# Shaping a minibinder against a DUF4252 protein

A tyrosine sits in a loop at one edge of this site, beside a strand whose backbone is open to pairing. The target is a DUF4252 domain-containing protein from unclassified Prevotellaceae, and the binder is an 84-residue minibinder.

Target sequence: MKRLVILLAFTACQLFAMAQKELHIGPLFEGKIVPHDQMVETRVRGRSLSKYGLTYFHSLRFEPSGKEEKTLKKLLKEDMAERASQEYKCYIDDEKDLYQVFMQLPAVNGKNRMLCYKQHYDRVLVIYMEGPGASFNTLEKMSNK

Starting binder: MREREEENYEEAAAEGKRILEEAGVDGSDVVDVIIYLLGSDDVWDEQAIRLLKALAALLAEDDEDLVIDVRFGNRELEVEVSND

Here is the predicted structure of the unmutated complex.
């Protein structure tokens, strides 16, 4: 089971693997910032995603250490600094201890690609999605409610 | 072949469905349920697995084409529903 899942994920995530190399935060997905064994990782594919205009959905949930958190936010800021202002959105609510970044990645083969980093207190959720309907609106609906 | 495992699975499915109904989430739409579970601060481990297993059982009758792969550290759970 584990060997089969890893093989399928690698094959099905070719476009995601490209996104990982395009981002400063990319090493997170390789377990190089937060070890894989401290994360909950979910991958979804199939026809049912077409309701959201998606072909692939990939998320990571974890509780980073203080050092890991500082590293992640530094890398996120570098990724945002390399993008035009319309290619990302950043929301900070200090009273709710909420920090959110939405980023648009260059489309590949007609598929839009989006990344979300959401931190609420000590809990982080990272979402990558791709598909013809992947957009900020789609991400905002998924990450907020 | 554990009958007790089947009873626990059905119990988890009923509990998961109740939780989703209280939250106003349509349990018949698996993507909405997955997104709810992923965004919820209340679901982090074994309960998520039980709810995903319950969804797989319900969706097997709906002829959906869906693969959900969840990894809790070194433990993996794959839920696949496909029409042959």

All structures and binding outcomes here were computed, and none was measured.

At the start, the binder's second helix lay against the target's Y52, V44 and M142, and the following loop reached R61 and R123. The binder's first strand paired with the target's backbone at E41, R43 and R45. Each mutant was built on and compared with the reference, the best design up to that point. Mutations always name binder residues.

## 1. L66Y/R71H/E78L

The binder with L66Y/R71H/E78L was predicted to underperform the reference. In the first strand, L66 had grazed the target around V44 and R71 had bonded backbone to backbone with its E41. E78, in the second strand, had made only marginal contact. The mutant could not be placed reliably, and no single mutation could be blamed.

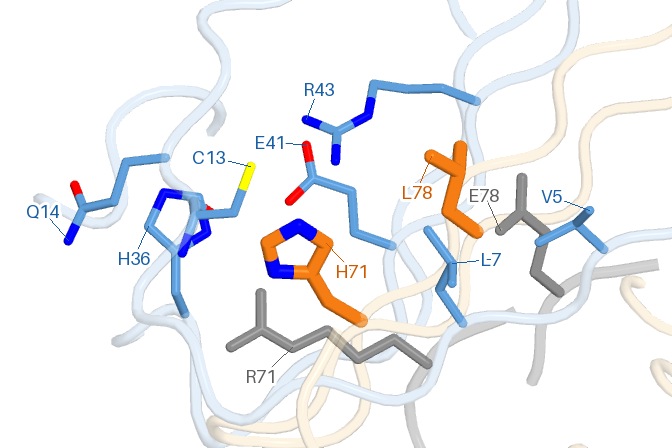
R71H and E78L near target V5, H36, E41 and R43, with old side chains gray, new ones orange and target residues blue. Here and below, any dashes link polar atoms that lie close in one sampled model; the text counts only contacts that most of the models share.

## 2. V31Q

For V31Q, predicted binding went down. V31, in the second helix, had rested against the target's Y52, whereas the glutamine mutant had no dependable pose. A polar amide was probably a poor substitute for a hydrocarbon against that ring.

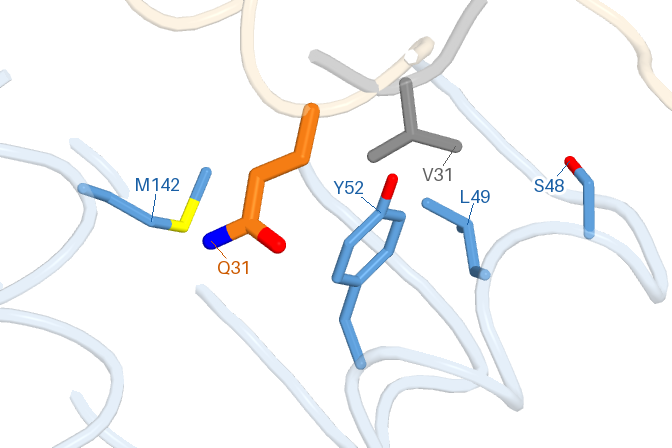
V31Q with target L49, Y52 and M142.

## 3. R71F

In terms of predicted binding, R71F was an improvement and became the reference. Phenylalanine kept the backbone bond to the target's E41. The pose shifted, and the binder's D41 traded its salt bridge with target R123 for one with K118. These contacts did not clearly explain the gain.

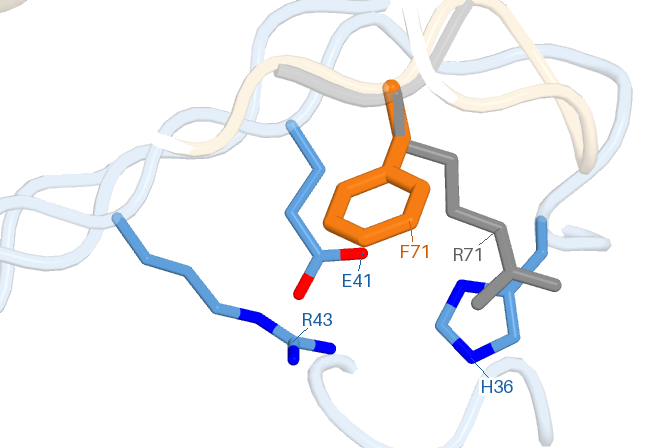
R71F with target H36, E41 and R43.

## 4. L66P/D69E/N74Q

In the L66P/D69E/N74Q mutant, the modelled interaction was greatly weakened, and no reliable pose emerged. D69 had paired with the backbone of target R43, while L66 and the loop residue N74 had made only glancing contacts. Proline lacks an amide hydrogen and may have distorted the pairing strand, though it was not tested alone.

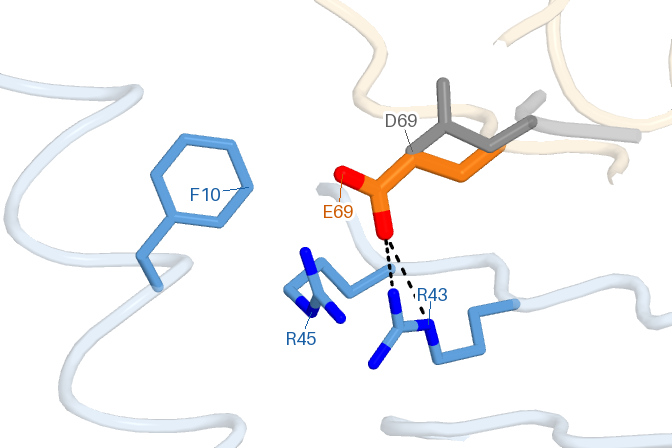
D69E with target R43 and R45.

## 5. G39H/W44F/D63Y

What G39H/W44F/D63Y did to predicted binding was weaken it. At the end of the second helix, histidine went beyond glycine's slight contacts, bonding to the backbone of target M142 and leaning on K145. In the binder's loops, F44 kept the target's R61 and gained V40 but lost F62 and R123. Y63 lay against target S48 without aspartate's hydrogen bonds to R47 and S48. Those losses may have outweighed the additions.

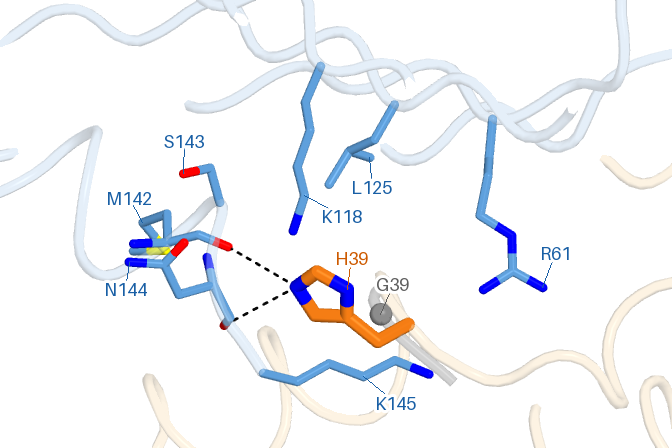
G39H with target M142 and K145, the old binder laid onto the new pose.

## 6. D41E

The binder with D41E was predicted to roughly match the reference, which stayed in place. The longer loop residue retained the salt bridge to target K118 and the backbone bond to R123, and added packing and a hydrogen bond with H120. Either acid seemed to suit this basic patch.

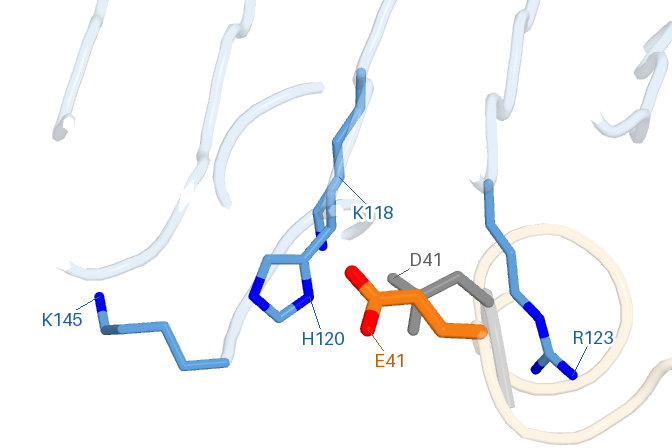
D41E with target K118, H120 and R123.

## 7. V67W/V70L/F71H

With V67W/V70L/F71H, computed binding fell. Along the binder's strand, W67 extended valine's contact with target R45 to R43, L70 settled against T42, and H71 kept the backbone bond to E41. The binder's D63 lost its bond to the backbone of target R47, but contacts were mostly gained, leaving the decline unexplained.

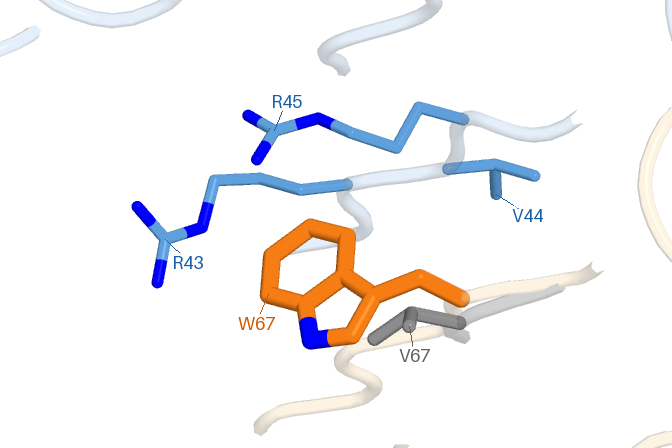
V67W with target R43, V44 and R45.

## 8. V31L/I35A/D41E

For predicted binding, V31L/I35A/D41E was a step forward and became the reference. Where valine had packed only on target Y52, L31 also reached L54, F57 and M142. One helical turn along, A35 kept isoleucine's contacts with target M142 and K145. The binder's E41 bonded to H120 and took R123 as its salt-bridge partner in place of K118.

D41E alone had made little difference, so the helix mutations were the likelier source of the gain. A larger hydrophobic residue at 31 plausibly filled this nonpolar patch better.

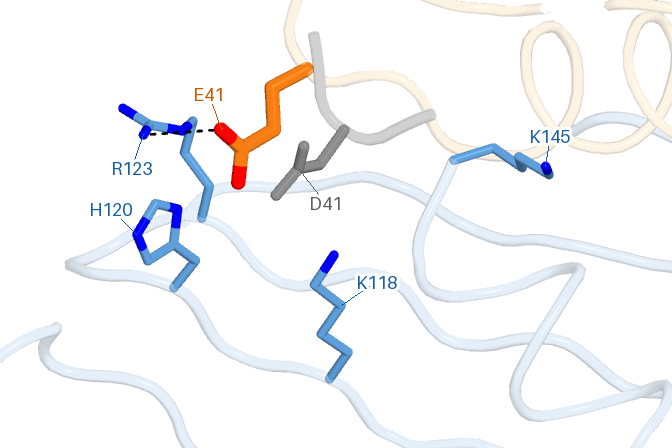
D41E with target K118, H120 and R123.

## 9. E64N/F71R/N83P

In the E64N/F71R/N83P mutant, the predicted interaction was strengthened, and all three mutations were carried forward. The loop residue N64 hydrogen-bonded to target S48, where glutamate had only brushed R47. The restored R71 gave up phenylalanine's packing on target E41 and R43, kept the backbone pairing, and gained packing and a hydrogen bond with H36. P83, near the binder's end, hardly met the target.

The pose also shifted, bringing the backbone of binder V30 and L31 into hydrogen bonds with target Y52. Arginine's return did not overturn mutant 3, since its surroundings had changed and it was not tested alone.

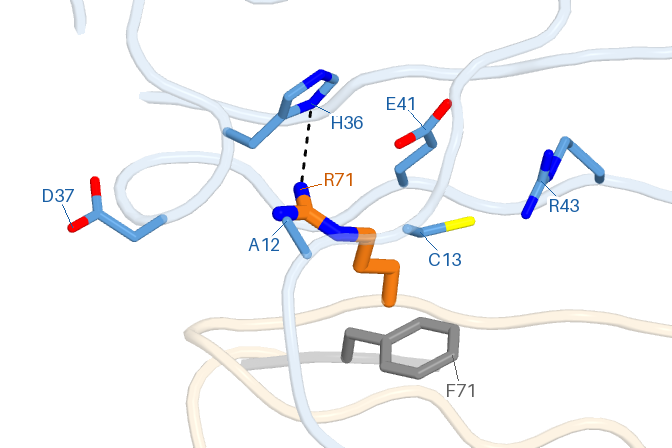
F71R with target H36, E41 and R43.

## 10. E6D

E6D left predicted binding about as it was and was not kept. Neither acid at this position in the first helix made lasting contact with the target. The bond between binder R71 and target H36 disappeared, which suggested that it contributed little.

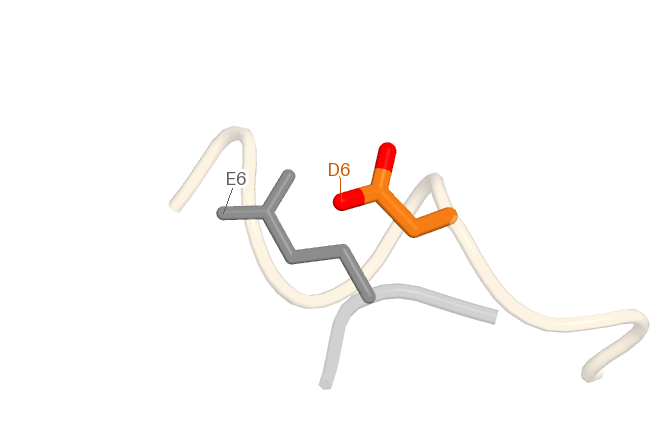
E6D, the old binder laid onto the new pose, with no target residue close enough to draw.

## 11. L38V/D65Q/D69S

The binder with L38V/D65Q/D69S was predicted to outbind the reference and replaced it. In the second helix, V38 kept leucine's packing on target T42, F57 and S59 but no longer reached I127. Q65 retained the loop's backbone pairing with target R47 and S48 and added a hydrogen bond to the R47 backbone. S69 paired with target R43 as aspartate had. Glutamine's extra bond may have helped, but its share was not isolated.

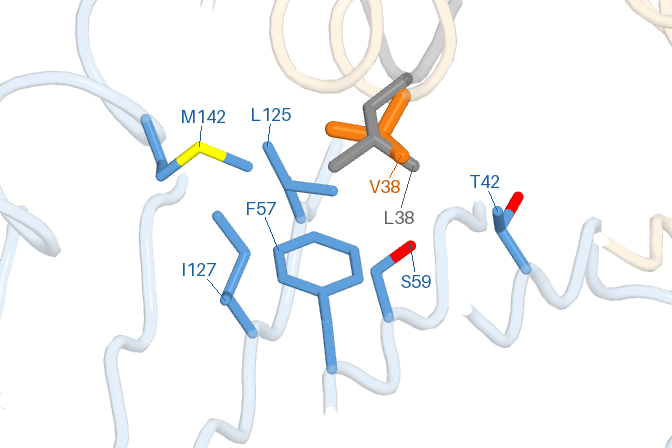
L38V with target T42, F57, S59 and I127.

## 12. V30I/D45V/Q65D

With V30I/D45V/Q65D, predicted binding dropped. In the helix, I30 kept the contacts with target Y52 and added S48, while V45 in the loop lost aspartate's faint contact with V40. D65 exchanged glutamine's extra bond to the target's R47 backbone for a salt bridge with that arginine. The result fitted a preference for glutamine here, without proving it.

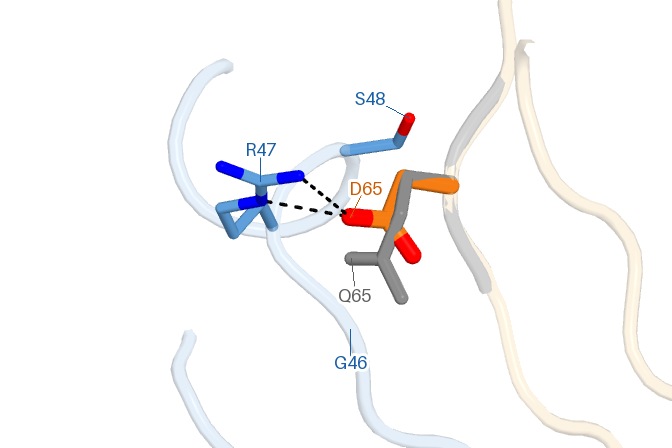
Q65D with target G46, R47 and S48.

## 13. R2T/I68M/F72L

In terms of predicted binding, R2T/I68M/F72L was neither a clear gain nor a loss, so the reference stood. Position 2 stayed clear of the target, and M68 covered target V44 as isoleucine had. L72 only skimmed target M39 and V40, where phenylalanine had packed. These strand positions appeared to tolerate other hydrophobic residues.

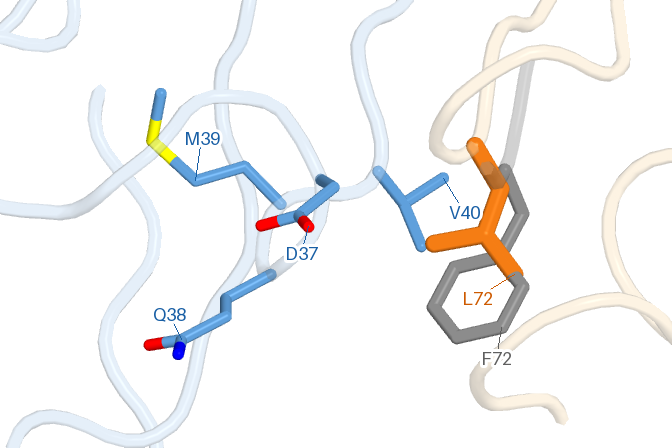
F72L with target D37, M39 and V40.

## 14. V38E/D42P/Q65M

In the V38E/D42P/Q65M mutant, the computed interaction was much weakened. E38 hydrogen-bonded to target S59 but lost valine's packing on T42, F57 and S59. M65 lost the bonds to target R47 and S48, and loop position 42 made no lasting contact before or after.

The pose shifted, with the binder's N-terminus meeting target I6 to L8 and binder I34 and A35 leaving M142. A charge on the helix's hydrophobic face was one plausible cause.

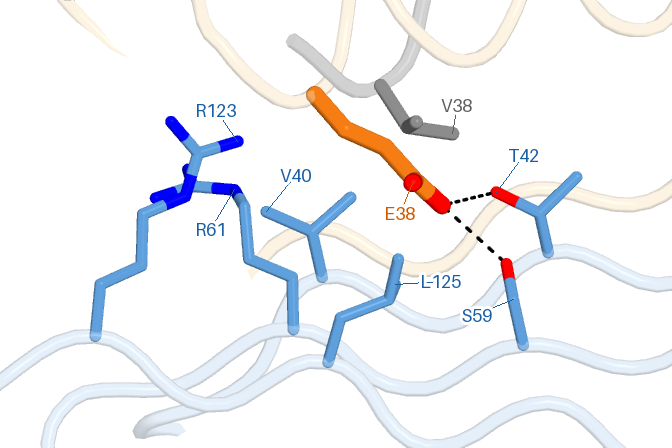
V38E with target T42, S59 and R61, the old binder laid onto the new pose.

## 15. Q65K/L66Y/V67I

What Q65K/L66Y/V67I did to predicted binding was weaken it sharply, leaving no trustworthy pose. Q65 had bonded to target R47 and S48, L66 had packed on S48 and L49, and V67 had paired with R45. Lysine may have been repelled by the nearby arginines, or tyrosine may have been too bulky. Every mutant that replaced L66 lost its pose, although each carried other mutations.

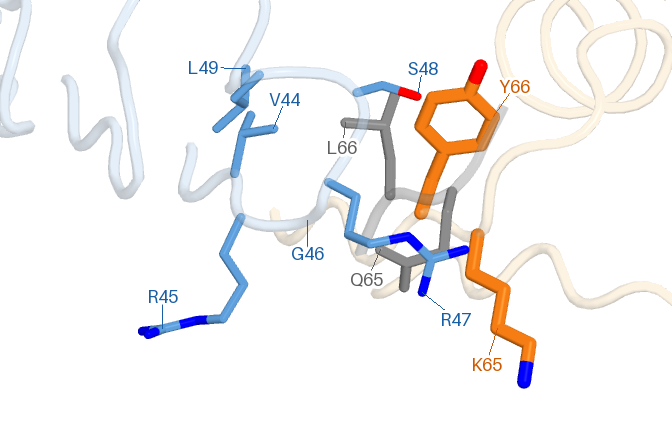
Q65K and L66Y with target R45, R47, S48 and L49, the mutant laid onto the earlier design's pose.

## 16. D29F/I34V/R71Y

The binder with D29F/I34V/R71Y was predicted to fall far short of the reference and could not be placed reliably. D29, just before the second helix, had hydrogen-bonded to target Y52 and formed a salt bridge with K141. I34 had packed on target V44, F57 and M142, and R71 had engaged H36 and E41. Since phenylalanine had once served at 71, losing D29's charge or shrinking I34 seemed likelier causes than the new ring there.

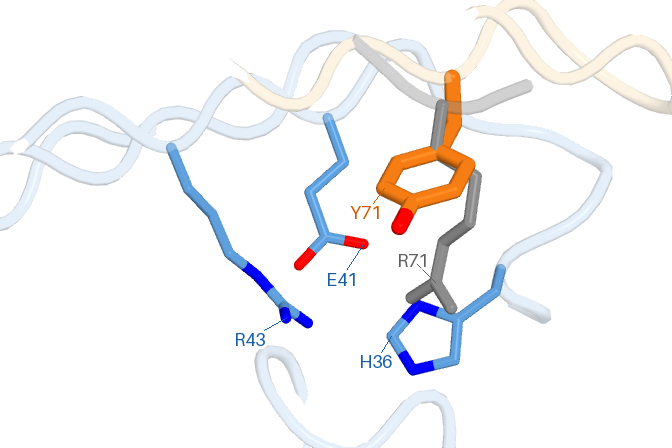
R71Y with target H36, E41 and R43.

## What the predictions favored

The best design was mutant 11, with a confidently modelled interface and far better predicted binding than the start. Its net mutations were V31L/I35A/L38V/D41E/E64N/D65Q/D69S/N83P.

Final binder: MREREEENYEEAAAEGKRILEEAGVDGSDVLDVIAYLVGSEDVWDEQAIRLLKALAALLAEDDNQLVISVRFGNRELEVEVSPD

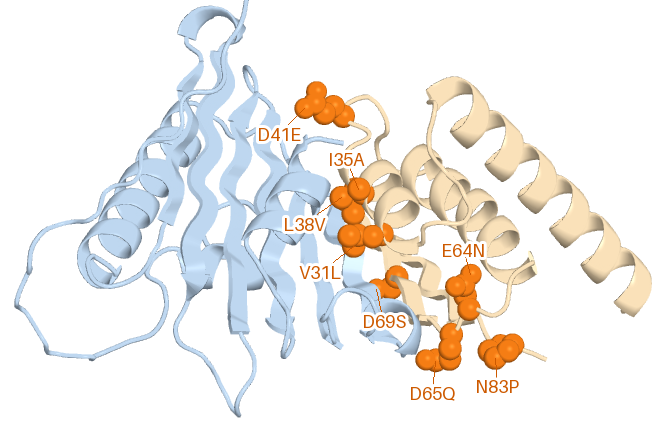
The final complex, with the target pale blue, the binder pale orange and side chains that differ from the start as orange spheres.

The predictions favored a hydrophobic helix face, with L31, I34, A35 and V38 covering the target's Y52, V44, F57 and M142. Beside it, binder D29 and D32 complemented target K141 and K145. In the following loop, the favored designs had an acid at 41 for the basic patch around target R123, and W44 against R61.

They also favored unbroken backbone pairing from binder positions 65, 67, 69 and 71 to the target's R47, R45, R43 and E41, with nonpolar residues between. Neutral amides at 64 and 65 accompanied gains, and position 71 accommodated arginine or phenylalanine, depending on context.

The clearest thing to avoid was a polar residue such as glutamine at 31. On the weaker evidence of combined mutations, the predictions also disfavored a charge at 38, tyrosine or proline at 66, lysine or methionine at 65, and losing D29 while shrinking I34.